User: The target is a TonB family C-terminal domain-containing protein from Flavobacteriaceae.
Target sequence: MKYIYLLTLLFLSANSFSQEEKEVKKAIIKSNDSLNGKEIDVPFSIIEDIPIAPGCESVEKNKRMECFNAYMTEHIQKHFKYPKAAAKKNIQGKVLVTFIINKDGFVEQIETNGGHELLRQEAYRIIDNLPQFRPGLLRGKPVKVQYGLPITFRLR
The starting binder is a 74-residue minibinder.
Starting design: EEEEKEEKRRLILALMKELEALMRELQERNGDDDPVVIFFHFFYNQMKQFDDDELDIAINWLENQIKKIKKELQ

Predicted starting complex, target first:
């Protein structure tokens, strides 16, 4: 019984999602188990200097990610407005917002995923109100940086 | 529970690696002089705080991006 369900689940992925693809994902995960020793080393590229939020300009390099996260948390809290139509209908959920901080430090290409449309519209608005950042640098050169963060809408 | 979330984080990193390779291939094919440097360091550090639903949303987003780019490469 259990083996039949396991084989069926693998087969439901259906496209050439064969045993080979499963083995590749498993192997990649194992080879990346040393991420604790290479916590900053992501597969695509290693950005040396992340975008700098307003107020984080003089923060030590090893604390800039913490400062960036604190800025984003404060920004979300400050601009957050639960949509009245969603609140009336008890609509709750989580929205993943993805965006690019461009070479000039401006936010662009905001996308929202998950949740109800009313929640996605508010999540978009919150991120669209982000100010200019100092751009991320790779080898001293400004680069576009892709980010994503969840925003939770909960009524309590 | 925590081990299951860690497996999802590893899957996310593997999907990021696949997406990076696909985006590099598409940018090279299109002769893009200003490619987007995808740096998911933010996702990795933030994913330590993601719950199971947030990890699933991130996985779905990555898979959709990969599918989109694979379609453009055809």
């Amino acid at each position: 019984m259990k083996y039949i369900y396991l084989l069926t689940l693998l087969f439901l992925s259906a496209n050439s999602f064969s045993q080979e693809e499963k083995e590749v994902k498993k192997a990649i995960i194992k080879s990346n188990d040393s991420l604790n020793g290479k916590e900053i080393d992501v597969p695509f590229s290693i950005i040396e200097d992340i975008p700098i939020a307003p107020g984080c300009e003089s923060v030590e390099k090893n604390k800039r990610m913490e400062c960036f996260n604190a800025y984003m948390t404060e920004h979300i809290q400050k601009h957050f407005k639960y949509p009245k139509a969603a609140a009336k209908k008890n609509i709750q959920g989580k929205v993943l917002v993805t965006f690019i901080i461009n070479k000039d430090g401006f936010v662009e290409q905001i996308e929202t995923n998950g949740g109800h449309e009313l929640l996605r519209q508010e999540a978009y608005r919150i991120i669209d109100n982000l100010p200019q950042f100092r751009p991320g640098l790779l080898r001293g050169k400004p680069v576009k940086v892709q980010y994503g963060l969840p925003i939770t809408f909960r009524l309590r | 529970e925590e081990e299951e979330k860690e497996e999802k984080r590893r899957l996310i990193l593997a999907l990021m690696k696949e997406l990076e390779a696909l985006m590099r291939e598409l940018q090279e094919r299109n002769g893009d002089d200003d490619p987007v440097v995808i740096f998911f360091h933010f996702f990795y550090n933030q994913m330590k705080q993601f719950d199971d639903d947030e990890l699933d949303i991130a996985i779905n987003w990555l898979e959709n991006q990969i599918k989109k780019i694979k379609k453009e490469l055809q």
Every structure and binding effect discussed here is computed, not measured in a laboratory. The first design combines Lys17Ala on helix 1, Pro35Glu in the loop before the strand, and Ala58Leu on helix 3. Do these edits raise, lower or preserve predicted binding?

Model: In the starting design, the binder's Lys17 lies against the target's Pro43, Pro35 has no steady contact, and Ala58 only grazes the target's Leu96. Together the edits are predicted to raise binding, so all three are carried forward. Ala17 keeps the Pro43 contact, Glu35 still touches nothing steadily, and Leu58 now rests firmly on Leu96. The larger greasy side chain at 58 probably helps, but the whole pose shifts, and nothing isolates one edit's share.

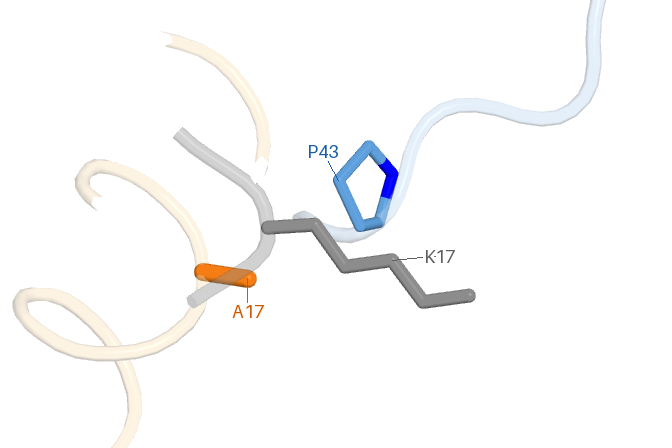
Lys17Ala beside the target's Pro43, with the old side chain in gray, the new one in orange and the target in blue. The close-ups each come from a single predicted structure, whose polar contacts are dashed; the text counts only contacts that most of the models share.

User: Next come Asp33Tyr, in the loop, and Phe39Gln, on the binder's short strand. Does the pair improve binding, or is it a liability?

Model: Before the edits, Asp33 grazes the target's Lys103 and Phe39 grazes its Gln146. The pair is a predicted liability, and the best design so far stays as it was. Tyr33 loses the slight contact with Lys103, while Gln39 touches Gln146 as lightly as Phe39 did. A hydrogen bond from the binder's Gln65 to the target's Glu111 also disappears. Losing a negative charge near a lysine may contribute, but these small changes don't fully explain the result.

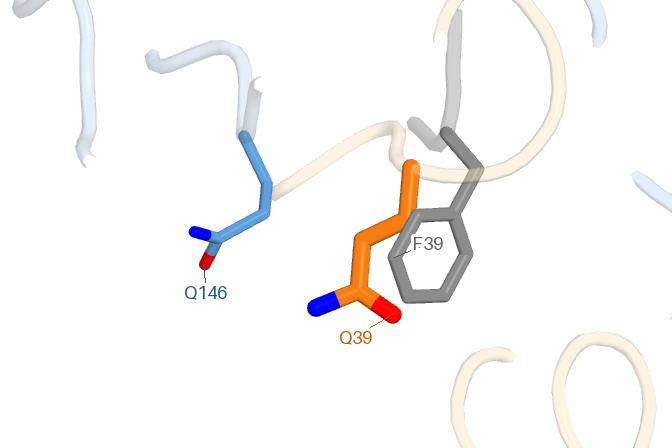
Phe39Gln near the target's Gln146, with the old binder laid onto the new pose.

User: Describe how a design with Phe42Leu and Gln49Lys, both on helix 2, binds compared with the best design so far.

Model: Phe42 sits among the target's Met65, Phe68 and Tyr147, whereas Gln49 has no steady target contact. The new design is predicted to bind more tightly, and both edits are kept. Leu42 holds all three of those contacts and adds the target's Ile50. Lys49 still touches nothing steadily. A plausible reason is that leucine stays greasy, as this pocket seems to require, while its smaller shape settles in well. The two edits were not separated, though.

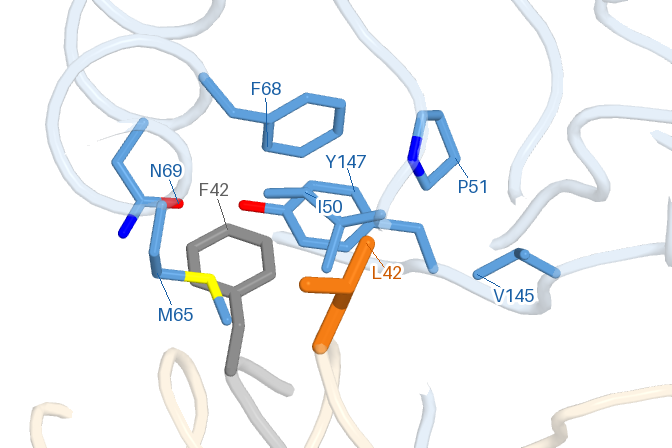
Phe42Leu among the target's Ile50, Pro51, Met65, Phe68, Asn69, Val145 and Tyr147.

User: Phe40His, in the loop after the strand, and Glu54Trp, on helix 3: keep or toss, binding-wise?

Model: Phe40 leans on the target's Phe44. Glu54 pairs its charge with the target's Lys94 and also touches Pro150. Keep both; predicted binding improves. His40 now meets the target's Ile50, Phe68, Val145 and Tyr147, and its backbone bonds with that of Gln146. Trp54 gives up the salt bridge but spreads over Lys94, Val95, Leu96, Pro150 and Ile151. Broad aromatic contact probably outweighs the lost charge pair, although the pose shifts and the credit can't be divided.

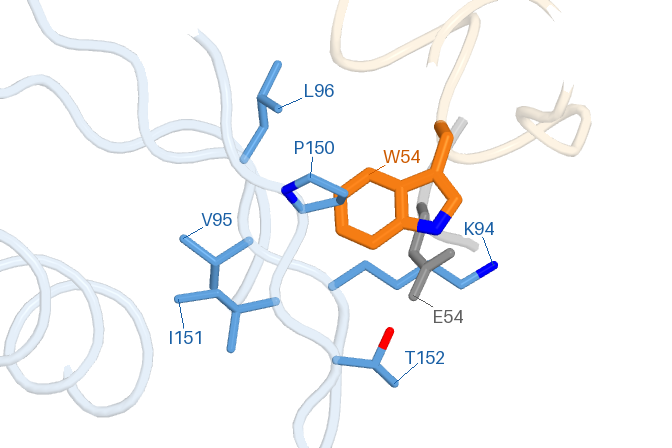
Glu54Trp against the target's Lys94, Val95, Leu96, Pro150, Ile151 and Thr152.

User: Is the binder predicted to do better or worse after Glu6Lys, on helix 1, together with Ile38Trp, on the strand?

Model: Glu6 touches nothing steadily. Ile38 is well buried: its side chain meets the target's Ser45, Ile46, Ile47 and Leu138, and its backbone pairs with Lys144 and Gln146. The prediction is much worse, so neither edit is carried forward. Trp38 keeps only Gln146 as a packing partner, and the strand's pairing at this position is gone. Glu20 of the binder also loses its contacts with the target's Phe44 and Ser45. Tryptophan is probably too bulky for the space isoleucine fills.

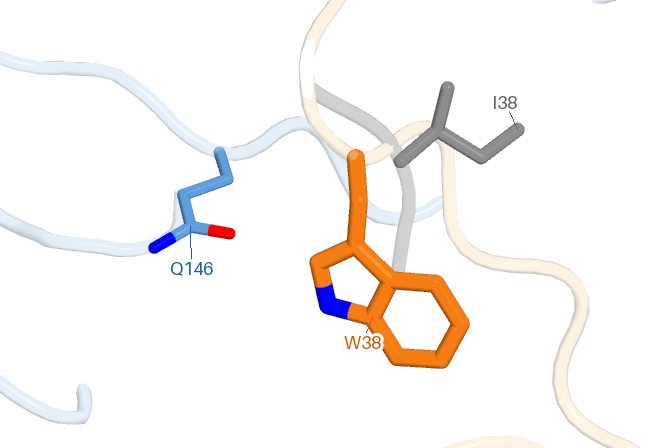
Ile38Trp near the target's Gln146, with the old binder laid onto the new pose.

User: Suppose Ile38Trp is instead joined by Met23Arg, on helix 1, and Asn45Glu, on helix 2. Is binding raised, lowered or preserved?

Model: Met23 and Asn45 have no steady target contact, so Ile38 is the only one of the three with an established role. Binding is predicted to be lowered, and the best design so far remains. Arg23 gains a hydrogen bond to the target's Gln146, and Trp38 reaches Ile100 and Gln146, but the cluster around Ser45, Ile46, Ile47 and Leu138 is lost. So are the contacts of the binder's Ala17 and Glu20. Trp38's bulk again seems a likely cause, with the new polar contact too little to compensate.

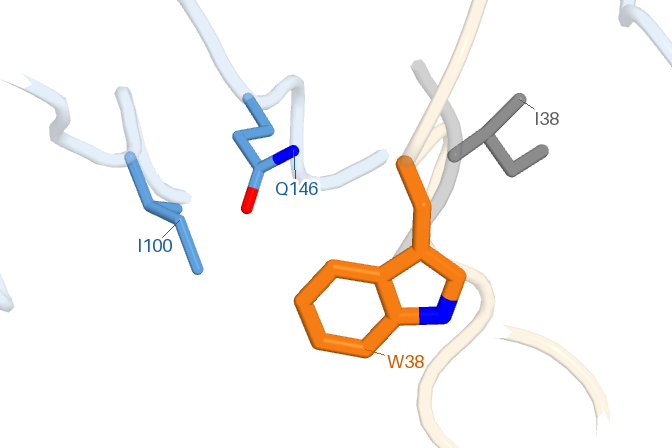
Ile38Trp near the target's Ile100 and Gln146, with the old binder laid onto the new pose.

User: Take Arg10Leu on helix 1, Phe43Leu on helix 2 and Gln65Lys on helix 3. Do they improve binding, or are they a liability?

Model: Arg10 is free of the target. Phe43 covers the target's Gln146, Tyr147 and Gly148, and Gln65 hydrogen-bonds to its Glu111. The set is predicted to be a serious liability and is dropped. Lys65 actually forms a salt bridge with Glu111, so that link survives in another form. Leu43, however, merely brushes Gly148, and Ile38 loses Ile46 and Ile47. The likely weak point is the loss of the flat aromatic ring at 43, though the edits came together.

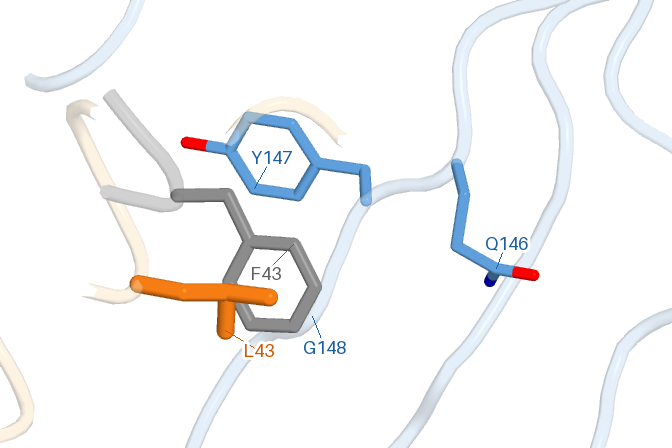
Phe43Leu beside the target's Gln146, Tyr147 and Gly148.

User: How does a design with Ala14Lys, Glu35Asp and His40Val compare with the best design so far?

Model: Ala14, on helix 1, has no steady contact. In the loops, Glu35 now forms a salt bridge with the target's Lys144, and His40 meets Ile50, Phe68, Val145 and Tyr147. The variant is predicted to bind far more weakly, and its edits are discarded. The model doesn't settle on a trustworthy complex, so no new contacts can be read. Valine lacks histidine's aromatic ring, which may matter at 40, but the cause can't be assigned to one edit.

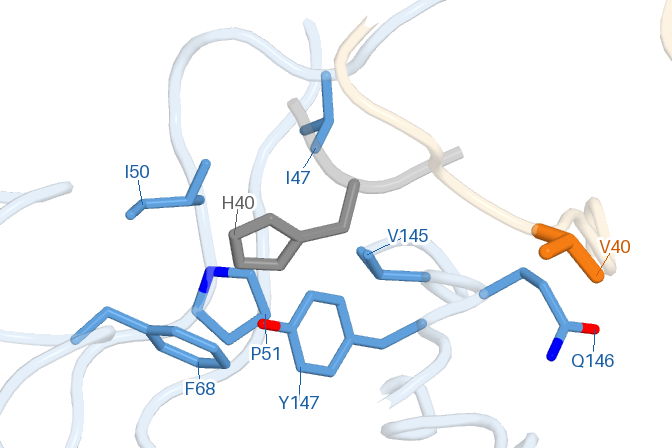
His40Val near the target's Ile47, Ile50, Pro51, Phe68, Val145, Gln146 and Tyr147, with the variant laid onto the earlier design's pose.

User: Leu42Arg, on helix 2, with Trp61Phe, on helix 3: keep or toss?

Model: Leu42 sits among the target's Met65, Phe68, Asn69 and Tyr147. Trp61 packs on Thr98, Asn113 and Gln146 and hydrogen-bonds to Thr98 and Glu111. Toss them; predicted binding worsens greatly. Arg42 leaves the pocket and lies on the target's Asn32 instead. Phe61 keeps Thr98 and Asn113 and gains Leu96, but has no side-chain group to make the hydrogen bonds. A positive charge is a poor match for a greasy pocket, and the strand's pairing at Ile38 is lost too.

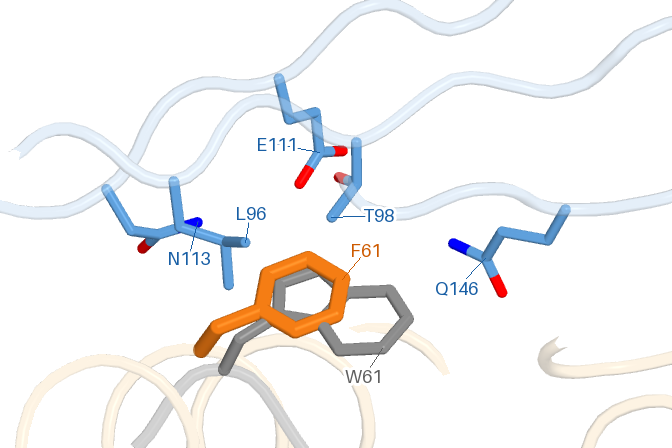
Trp61Phe near the target's Leu96, Thr98, Glu111, Asn113 and Gln146.

User: With two neighboring strand edits, Ile38Trp and Phe39Asp, is the binder expected to do better or worse?

Model: Ile38 fills the cluster of Ser45, Ile46, Ile47 and Leu138. Phe39 packs on the target's Phe44 and Gln146, and its backbone pairs with Ile47. Much worse, by prediction, so the best design so far stands. Trp38 keeps only Gln146, while Asp39 lies on Tyr147 and loses Phe44. The binder's Val37 takes over pairing with Lys144 and Gln146, which suggests the strand has slipped. A bulky ring and a charge in place of two greasy residues probably both disturb it.

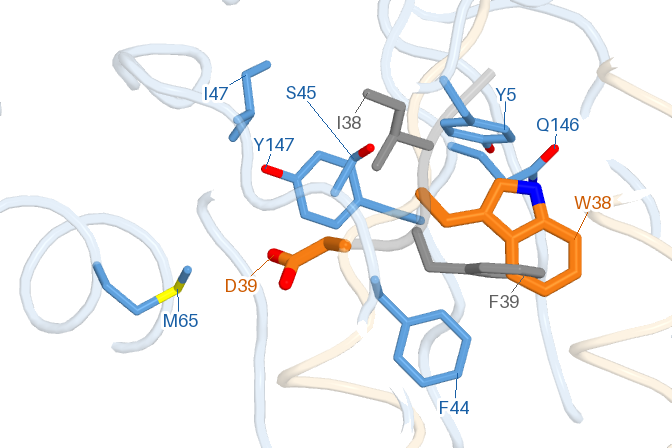
Ile38Trp and Phe39Asp near the target's Tyr5, Phe44, Ser45, Ile47, Met65, Gln146 and Tyr147.

User: What if Ile38Trp is combined with Trp61Phe? Does that raise, lower or preserve binding?

Model: These are two anchor positions: Ile38 on the strand, buried against Ser45, Ile46, Ile47 and Leu138, and Trp61 on helix 3, bonded to Thr98 and Glu111. The pair is predicted to lower binding sharply, and neither edit is kept. Trp38 is left with Gln146, and Phe61 with Leu96 and Thr98. Contacts from the binder's Val37, Phe39 and His40 thin out as well. Excess size at 38 and lost hydrogen bonding at 61 are both plausible reasons.

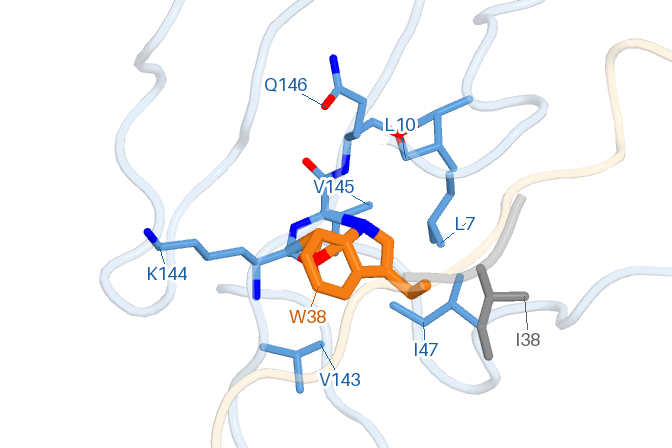
Ile38Trp near the target's Leu7, Leu10, Ile47, Val143, Lys144, Val145 and Gln146, with the old binder laid onto the new pose.

User: Consider Asn45Glu, on helix 2, with Trp54Asp, on helix 3. Improvement or liability?

Model: Asn45 faces no steady partner, while Trp54 covers the target's Lys94, Val95, Leu96, Pro150 and Ile151. The prediction is a severe liability, and both edits are set aside. Asp54 forms a salt bridge with Lys94 but abandons the other four residues. Asp53's own salt bridge with Lys94 vanishes too. One charge pair probably can't replace the tryptophan's wide greasy contact, although Asn45Glu was changed alongside it.

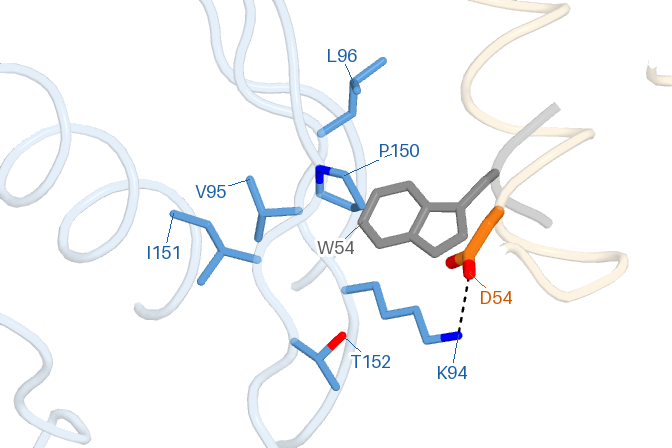
Trp54Asp near the target's Lys94, Val95, Leu96, Pro150, Ile151 and Thr152.

User: Describe the binding of a design with Phe39Asp, on the strand, and Asp53Glu, at helix 3, relative to the best design so far.

Model: Phe39 packs on the target's Phe44 and Gln146 and pairs with Ile47 through its backbone. Asp53 holds a salt bridge with Lys94. The variant is predicted to bind far more weakly, so nothing changes in the best design. Glu53 keeps the salt bridge, which makes it a less obvious culprit. Asp39 gains a hydrogen bond to Tyr147 but loses Phe44 and the pairing with Ile47. A charged side chain likely suits this greasy edge poorly.

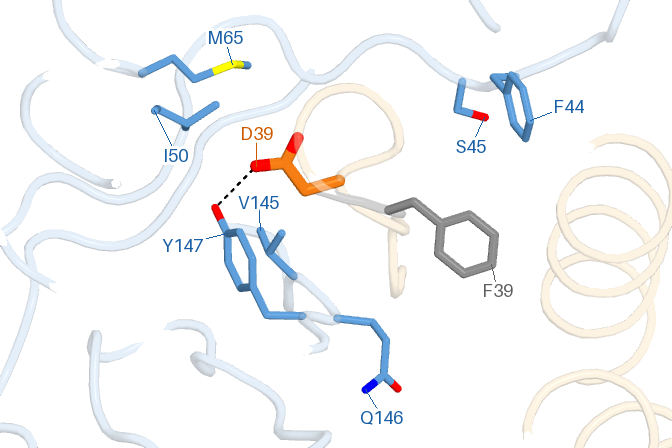
Phe39Asp near the target's Phe44, Ser45, Ile50, Met65, Val145, Gln146 and Tyr147.

User: Asp32Tyr, in the loop, Phe43Lys, on helix 2, and Phe50Trp, in the loop after it: keep or toss?

Model: Asp32 has no steady contact, Phe43 covers Gln146, Tyr147 and Gly148, and Phe50 rests on the target's Pro150. Toss all three; binding is predicted to be far worse. No reliable complex emerges from the model, so the new side chains' contacts are unknown. Replacing an aromatic ring with a charged, flexible lysine at 43 is a likely problem, but the other edits may share the blame.

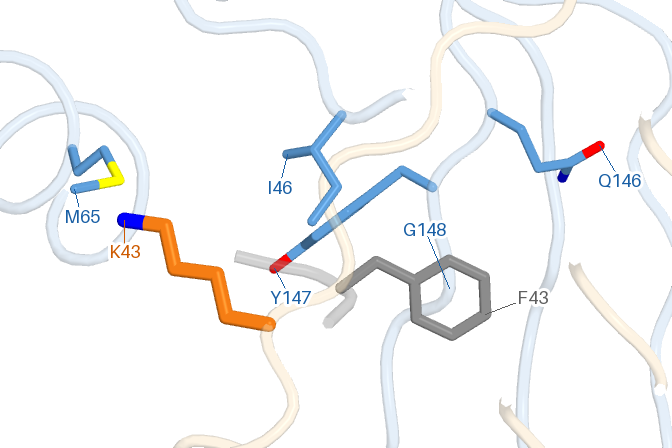
Phe43Lys near the target's Ile46, Met65, Gln146, Tyr147 and Gly148, with the variant laid onto the earlier design's pose.

User: What about Phe50Trp with Trp61Phe: is the predicted change for the better or for the worse?

Model: Phe50 packs on Pro150; Trp61 packs on Thr98, Asn113 and Gln146 and hydrogen-bonds to Thr98 and Glu111. Much worse, the prediction says, and the best design so far is unchanged. Here too the modelled complex is too uncertain for contacts to be read. Phenylalanine cannot supply the side-chain hydrogen bonds of Trp61, which may be part of the reason. The effect of Trp50 remains unresolved.

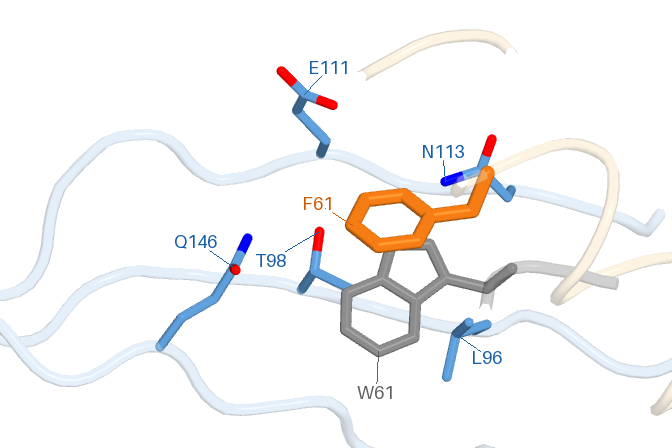
Trp61Phe near the target's Leu96, Thr98, Glu111, Asn113 and Gln146.

User: And Ile38Trp with Asp53Glu: is binding raised, lowered or preserved?

Model: Ile38 is buried against Ser45, Ile46, Ile47 and Leu138, with its backbone paired to Lys144 and Gln146, and Asp53 bridges to Lys94. Binding is predicted to fall sharply, and both edits are rejected. Glu53 keeps its salt bridge, but Trp38 only skims Ser45 and Gln146. Nearby, Phe39 loses its pairing with Ile47, His40 loses Phe68 and Leu42 loses Asn69. The oversized ring at 38 is the likelier cause.

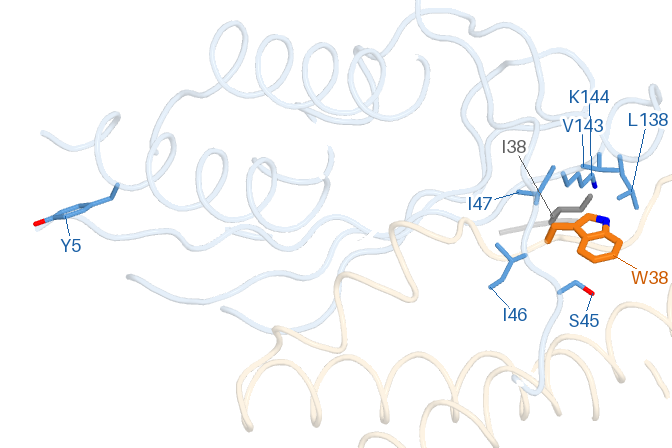
Ile38Trp near the target's Tyr5, Ser45, Ile46, Ile47, Leu138, Val143 and Lys144.

User: Which design is best overall, and what does this target want from a binder?

Model: The best is the one that took in Phe40His and Glu54Trp, on top of Lys17Ala, Pro35Glu, Ala58Leu, Phe42Leu and Gln49Lys. It is predicted to bind far better than the starting design.
Best design: EEEEKEEKRRLILALMAELEALMRELQERNGDDDEVVIFHHLFYNQMKKFDDDWLDILINWLENQIKKIKKELQ

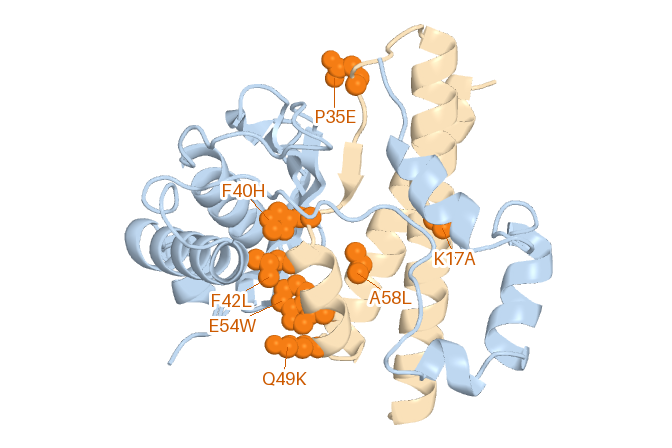
The whole final complex, with the target in pale blue, the binder in pale orange, and side chains that differ from the start as orange spheres.

The predictions favor a binder strand that pairs with the target's Lys144 and Gln146, with a compact greasy residue at 38. Tryptophan there accompanied weaker predicted binding in all five combinations tried. Position 39 favors phenylalanine over glutamine or aspartate. Position 42 needs a greasy side chain, with leucine favored over phenylalanine and arginine a poor choice. Position 43 seems to want phenylalanine's ring rather than leucine or lysine, and histidine is the best choice seen at 40.

On helix 3, the predictions favor tryptophan at 54, spread over Lys94, Leu96 and Pro150, and at 61, where it can also hydrogen-bond to Thr98 and Glu111. Leucine at 58 adds greasy contact with Leu96. Around these anchors, charge should complement the target: acids at 51 and 53 face Lys94, Glu35 faces Lys144, and Lys68 faces Glu111.

What to avoid is excess bulk at 38, charge in the greasy positions, and trading broad contact for a single salt bridge. Every design changed at least two positions, so these lessons are patterns, not isolated proofs.